Changes to an antibody Fv against a TetR/AcrR family repressor

The target was a TetR/AcrR family transcriptional repressor of the lmrAB and yxaGH operons, from Mycobacteriales. Every structure here was computed, and every statement about binding rests on a prediction for the interface, not on a measurement.

Target sequence: MTQGPRQRLVTSAIALMCERGVHATGLRELLEHSGTARRSIYQNFPGGKSELIEYATRVAGRHLSRQIAEFLEAGPASGVEALIDDWISTLLETDYVRGCPINAAAQSGPSEPAIQAAAADVFTAWRNQFVGAFVEYAIPIDTAEMIADVTISTIEGAIVQSRASRSISPLANAKEVLIPMIRGFGQSDANLEVRD

Starting design: VH: QVQLQQPGAELVQPGTSVRLSCKASGYNFTLRPKHWVKQRPGQGLEWIGEIAAAKDKANYNEKFKTKATLTVDKSSSTAYMQLSSLTSEDSAVYYCTRRSLVTNALAYWGQGTLVTVSA VL: DIQMTQSPASLSASVGETVTITCRASGNKRRFLAWYQQKQGKSPQLLVYNANDLEDGVPSRFSGSESGTQYSLKINSLQPEDFGSYYCQHRTKNSYTFGSGTKLELK

Structure prediction before any mutation:
Amino acid sequence: MTQGPRQRLVTSAIALMCERGVHATGLRELLEHSGTARRSIYQNFPGGKSELIEYATRVAGRHLSRQIAEFLEAGPASGVEALIDDWISTLLETDYVRGCPINAAAQSGPSEPAIQAAAADVFTAWRNQFVGAFVEYAIPIDTAEMIADVTISTIEGAIVQSRASRSISPLANAKEVLIPMIRGFGQSDANLEVRD
Amino acid sequence: QVQLQQPGAELVQPGTSVRLSCKASGYNFTLRPKHWVKQRPGQGLEWIGEIAAAKDKANYNEKFKTKATLTVDKSSSTAYMQLSSLTSEDSAVYYCTRRSLVTNALAYWGQGTLVTVSA
Amino acid sequence: DIQMTQSPASLSASVGETVTITCRASGNKRRFLAWYQQKQGKSPQLLVYNANDLEDGVPSRFSGSESGTQYSLKINSLQPEDFGSYYCQHRTKNSYTFGSGTKLELK
């Protein structure tokens, strides 16, 4: 008995978002999965499902930001590699069921602007984390911004493709392309000098 | 846990040099740059520069290029800043700080060293 | 280098009031803007990063925002512990620039 109803609802929302997305996550399933009464949703989240999902998106985003930071401690190329390997492990362990909750929030559509805004804030935070690590690796900041966008987009796309195909090949291929690209920019410091 | 240890105070003579230290623990010192920030009494914050042990290269704010010299000692996980040709304008608190990989901002700060340059 | 203009330089307010501090950064194409609080005799503490994200443990009465080249820190319903100095900070290619600071004093 380590969690109250609010925390159980948030944990369940993240899990169901990862499995089936925002719109397929119904109130009945949330209550069943979290072991809570219907009244608990509105007591803890007066705005209902949309408020709960927005908050869950921000909680999941902050947790994933901490994971990204942990992987990046060893350096940007090694960090991206470890992040991809962690996703491969997650897909294998969950039989390709669990996806990225931030991707799910981003695809919630124009009827959920607060949820989409939360996803956008999280993607911005992740982008900035990668940029910071790439700049410390001597990649010029304009290039680092482009590489950060490509890294996030490629990994998210590879997760989606891997889930649909029930194959880790998209993530393995993303690793084979991204890691040498990142190392190449860092190893070519003289070639990355501004306006040379 | 990230910790940055700085001595509390230094009293120095004009025209001399002083070397300030920042001992780091709780993270990979070689991979993460150490930043230095100046604050004169009652004044704002000024970024001086950064240095990473792995690159053995400092990056300076142009204003401080001739005043400050940044070095590192990998074996003791210590960053150093030497201030040369001291004047009363160098009397300030000097902080060492580190960027957080979570926030991409200067989130870890030493307690600062008060340098007093007196005639 | 980006020029940072922070205003006001000082501000007097009462507990319970709402205040706003601004920074203008010319030529800004990047969203690396942070806000720091510094209490007398202490090291700066991060409040906001990425212009609008709150650091862990920072009360929700603090919020950051951005409009064009202007960045704002808003403090709703001031508390006694909120008085002190506030600094914005932006990052350029190879440099970090702090705003000139705002001293928030009890009226």

Residues are numbered sequentially along each chain, not by an antibody scheme. HC and LC mark the binder's heavy and light chains.

The starting design sat on a mostly helical surface. HC Arg32 formed salt bridges with target Glu73 and Glu136, and HC Arg99 also paired with Glu136. From CDR-H3, HC Leu101 lay against target Ala69, Leu72 and Glu73, with HC Val102 beside it on Arg66 and Ala69. HC Asn104, LC Phe32 and LC Asn50 gathered around target Asn128, while LC Asp56 paired with target Arg66.

Mutant 1. HC L31I changed a CDR-H1 leucine that rested on target Ala74. The modelled interaction got weaker. The isoleucine only grazed target Glu73, Ala74 and Gly75. HC Arg98 gained a salt bridge to target Glu73, but HC Asn104 lost its hydrogen bond to the target Asn128 backbone and LC Lys93 came off target Ile141. Branching closer to the backbone may have fitted this spot less well.

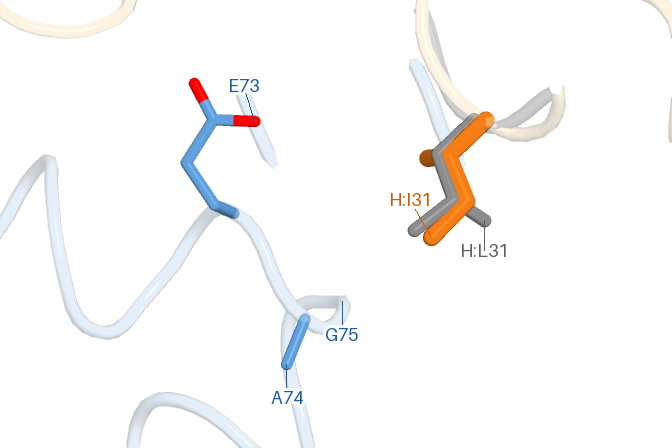
HC L31I near target Glu73, Ala74 and Gly75, with the old side chain in gray, the new one in orange and target residues in blue. In every panel, a dashed line is a polar contact in that particular model; the text follows the consensus of the predictions, so the two can differ.

Mutant 2. HC R99S replaced the CDR-H3 arginine that lay across target Gly132 and Glu136 and formed a salt bridge with the latter. Binding was predicted to weaken greatly, and the model could not place the antibody reliably. Serine has neither the reach nor the charge of arginine, so both the packing and the ion pair were probably forfeited.

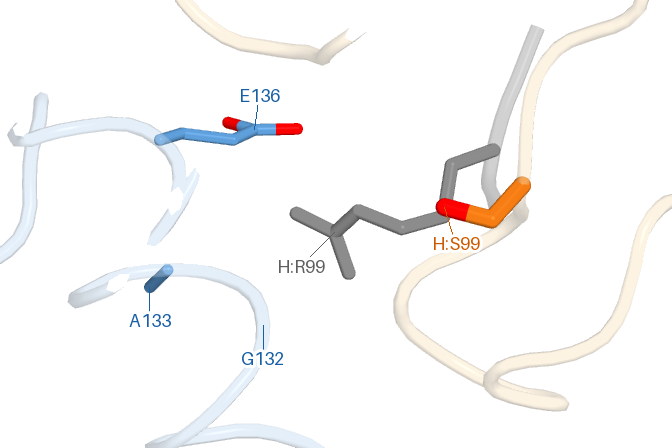
HC R99S with target Gly132, Ala133 and Glu136.

Mutant 3. LC D56F put an aromatic ring in place of the CDR-L2 aspartate paired with target Arg66. By the model, this mutant was far less likely to bind. No dependable docked structure emerged. The likely cost was trading a complementary charge for a bulky, uncharged group beside an arginine.

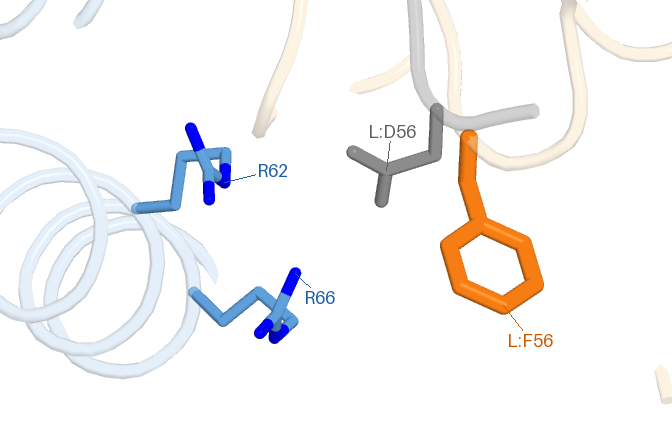
LC D56F with target Arg62 and Arg66.

Mutant 4. LC F32I changed the CDR-L1 phenylalanine that lay against target Asn128 and Val131. The modelled interaction became much weaker, leaving the antibody's position uncertain. Since isoleucine is also hydrophobic, the broad, flat shape of the ring was probably what mattered.

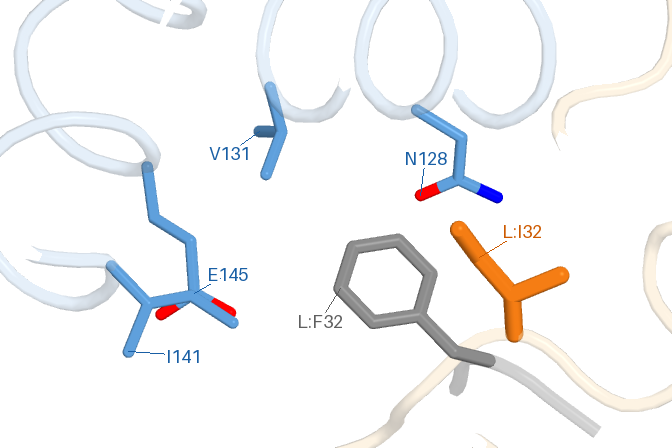
LC F32I with target Asn128, Val131, Ile141 and Glu145.

Mutant 5. LC N52K altered a CDR-L2 asparagine that only brushed target Asp121. The change was predicted to strengthen binding, and this mutant became the running best. The lysine formed a salt bridge with Asp121. Its length and positive charge apparently turned a marginal contact into a useful one.

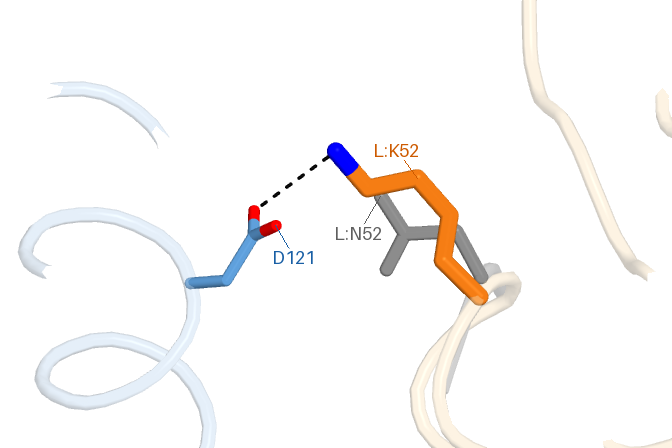
LC N52K with target Asp121.

Mutant 6. HC A54V enlarged a CDR-H2 alanine that had no consistent contact with the target. Predicted binding stayed about the same, and the change was not kept. The valine found no stable partner either. Elsewhere, HC Arg98 paired with target Glu73, while LC Arg31 lost its salt bridges to target Asp142 and Glu145.

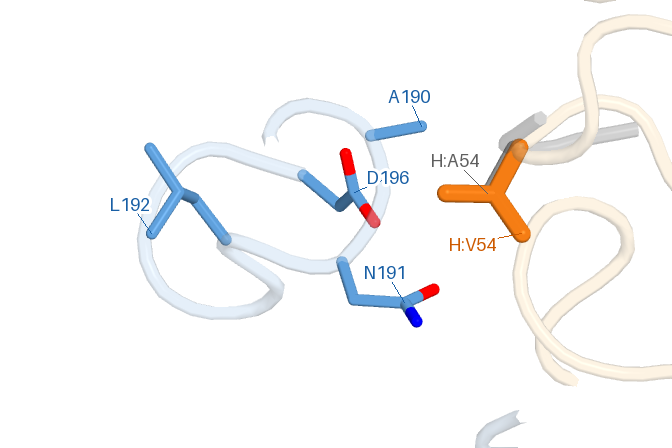
HC A54V with target Ala190, Asn191, Leu192 and Asp196.

Mutant 7. HC V102L lengthened a CDR-H3 valine that, in the running best, touched target Ala69. The modelled interaction got stronger, so the change was carried forward. The leucine settled against target Ser65 and Arg66. Its extra carbon probably gave a closer fit along that helix, where the stem of the arginine offers a nonpolar surface.

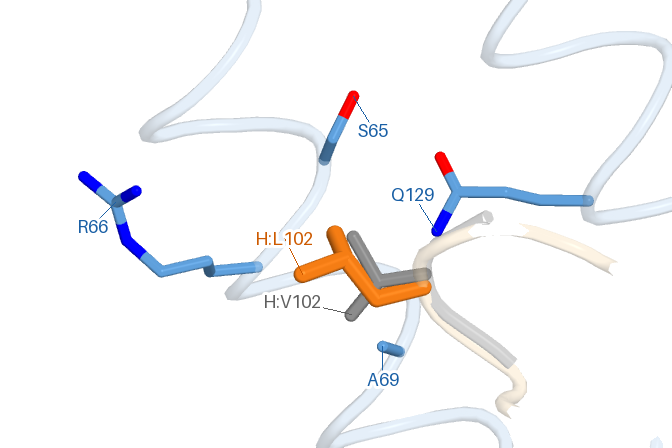
HC V102L with target Ser65, Arg66, Ala69 and Gln129.

Mutant 8. HC L102W + LC R31Q changed two contacts together. HC Leu102 had rested on target Ser65 and Arg66, while LC Arg31, in CDR-L1, had touched target Ile141 and paired with Asp142 and Glu145. The combination was predicted to weaken binding sharply and gave no trustworthy complex. Tryptophan may have been too large, and glutamine could not form salt bridges, but neither change was tried alone.

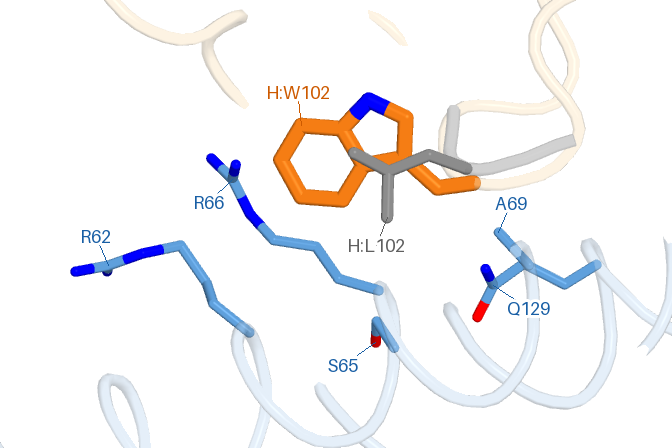
HC L102W with target Arg62, Ser65, Arg66, Ala69 and Gln129.

Mutant 9. LC K93L replaced a CDR-L3 lysine that by then only skimmed target Ile141 and Asp142. The model rated this mutant less likely to bind than the running best. Yet the leucine packed against target Val135, HC Arg98 paired with target Glu73, and LC Asp56 paired with target Arg62. These gains did not explain the result, though losing a positive charge near an acidic patch may have contributed.

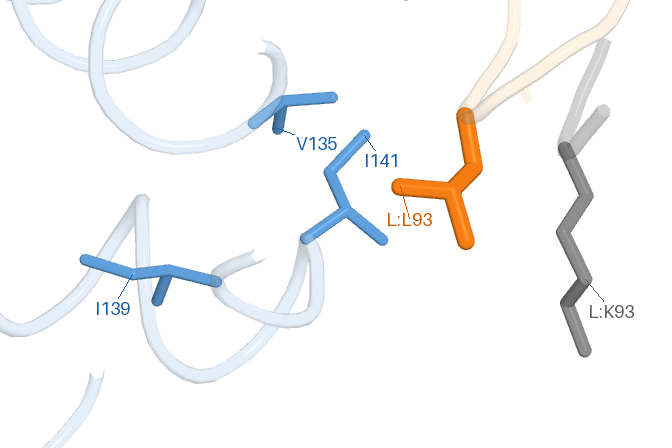
LC K93L with target Val135, Ile139 and Ile141, the old binder overlaid on the new pose.

Mutant 10. HC A54R + LC D53F changed an alanine with no lasting target contact and a CDR-L2 aspartate that lightly touched target Ala125. Predicted binding strengthened, and both changes entered the running best. LC Phe53 packed against target Asp121 and Ala125. HC Arg54 had no consistent partner, and HC Arg99 lost a hydrogen bond to the target Gly132 backbone. Added packing and the removal of a negative charge near Asp121 were plausible reasons, although the two changes could not be credited separately.

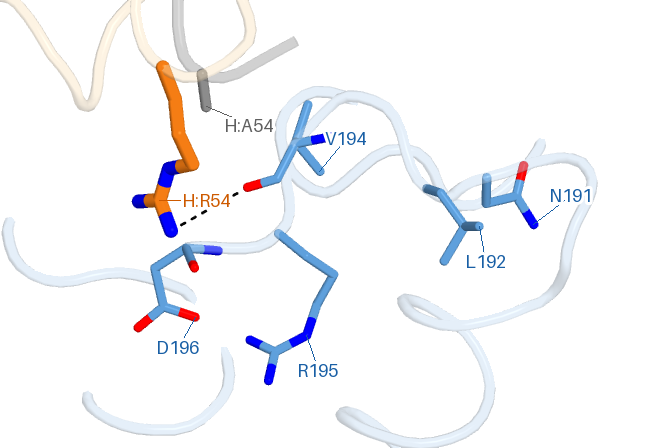
HC A54R with target Asn191, Leu192, Val194, Arg195 and Asp196.

Mutant 11. LC N94Y changed a CDR-L3 asparagine that made no regular contact with the target. The modelled interaction was essentially unchanged, and the running best stood. The tyrosine also failed to engage, probably lying too far away. A hydrogen bond appeared between HC Arg54 and the target Tyr137 backbone, without evident benefit.

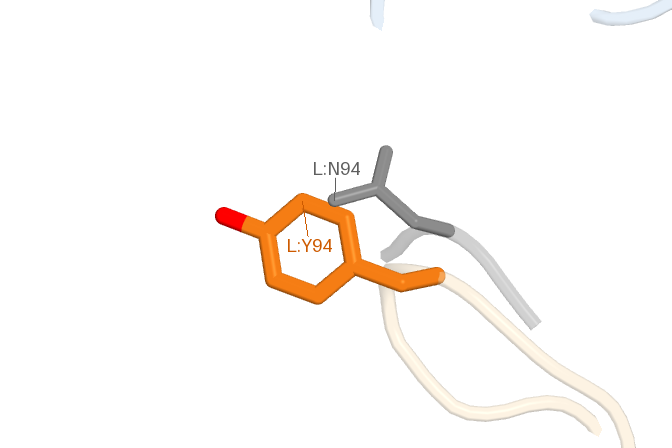
LC N94Y, with no target residue near enough to be drawn.

Mutant 12. HC A52I added bulk at a CDR-H2 alanine without a stable target contact. By the model, binding was about as likely as before, so the alanine stayed. The isoleucine just reached target Val135, Glu136 and Ala138, perhaps too loosely to matter. HC Arg54 and HC Arg99 gained hydrogen bonds to the backbone of target Tyr137 and Gly132, respectively.

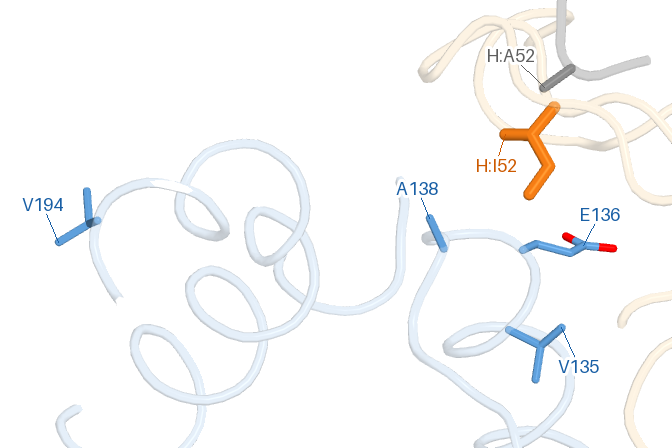
HC A52I with target Val135, Glu136, Ala138 and Val194.

Mutant 13. LC N50Q extended the CDR-L2 asparagine that packed against and hydrogen-bonded to target Asn128. This was predicted to weaken binding and was set aside. The glutamine kept both interactions, and contacts were added elsewhere, including HC Leu101 on target Ala133. The contacts therefore gave no explanation, though the longer side chain may have been strained in a space suited to asparagine.

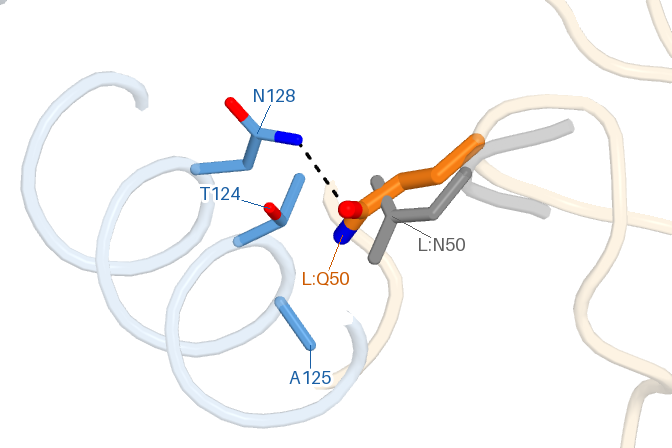
LC N50Q with target Thr124, Ala125 and Asn128.

Mutant 14. HC K57I replaced a CDR-H2 lysine in glancing contact with target Glu193. Predicted binding hardly moved, and the change was dropped. The isoleucine made no persistent contact, while the two backbone hydrogen bonds gained in mutant 12 appeared again. The lysine had apparently contributed little.

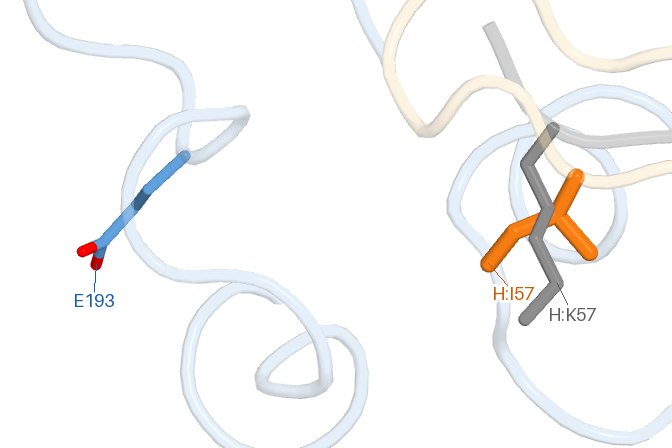
HC K57I with target Glu193.

Mutant 15. HC L106F changed a CDR-H3 leucine that had no sustained contact with the target. The modelled interaction got stronger, making this the running best. The phenylalanine did not engage the target either, but the backbone of LC Leu54 gained a hydrogen bond to target Arg62. The effect was presumably indirect, perhaps through the way the ring supported CDR-H3 or the neighbouring light chain.

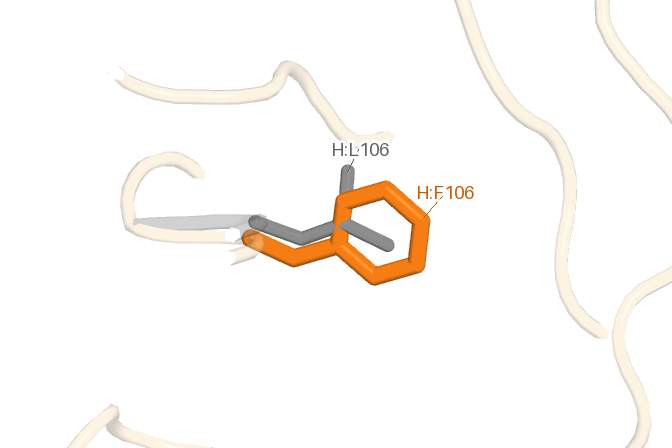
HC L106F, with no target residue near enough to be drawn.

The best design overall was mutant 15, which carried HC A54R + HC V102L + HC L106F + LC N52K + LC D53F. Its interface was modelled with confidence, and it was predicted to bind far better than the starting design.

Final design: VH: QVQLQQPGAELVQPGTSVRLSCKASGYNFTLRPKHWVKQRPGQGLEWIGEIAARKDKANYNEKFKTKATLTVDKSSSTAYMQLSSLTSEDSAVYYCTRRSLLTNAFAYWGQGTLVTVSA VL: DIQMTQSPASLSASVGETVTITCRASGNKRRFLAWYQQKQGKSPQLLVYNAKFLEDGVPSRFSGSESGTQYSLKINSLQPEDFGSYYCQHRTKNSYTFGSGTKLELK

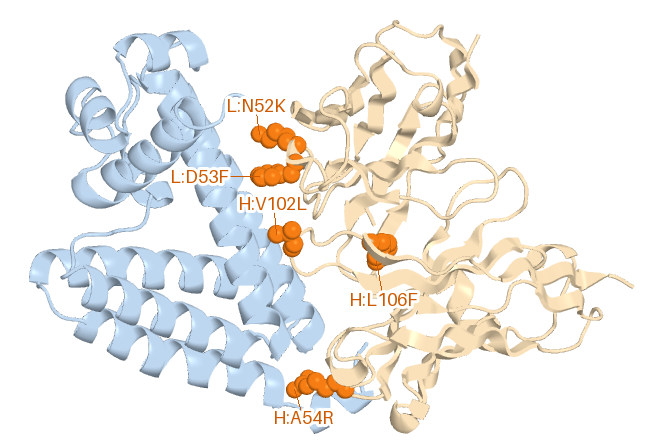
The whole final complex, with the target in pale blue, the binder in pale orange and side chains that differ from the start as orange spheres.

The predictions favored a binder that matched the charges on this helical surface. That meant arginine at HC 99 for target Glu136, lysine at LC 52 for target Asp121, and aspartate at LC 56 for target Arg62 and Arg66. HC Arg32 also paired with target Glu73 and Glu136, and LC Lys29 and LC Arg31 with target Asp142 and Glu145, though none of these three was tested alone.

Among the uncharged contacts, the predictions favored particular shapes: leucine at HC 31 on target Ala74, leucine at HC 102 on target Ser65 and Arg66, and an aromatic ring at LC 32 and a short amide at LC 50 around target Asn128. HC Leu101 and HC Asn104 supplied further contacts but were never varied. LC Phe53, on target Asp121 and Ala125, was favored together with HC Arg54, and HC Phe106 seemed to help indirectly.

The predictions argued against removing the charge at HC 99, LC 56 or LC 93, against even conservative swaps at HC 31, LC 32 and LC 50, and against combining tryptophan at HC 102 with glutamine at LC 31. Hydrophobic side chains at HC 52, HC 54, HC 57 and LC 94, which touched the target lightly or not at all, brought no predicted gain.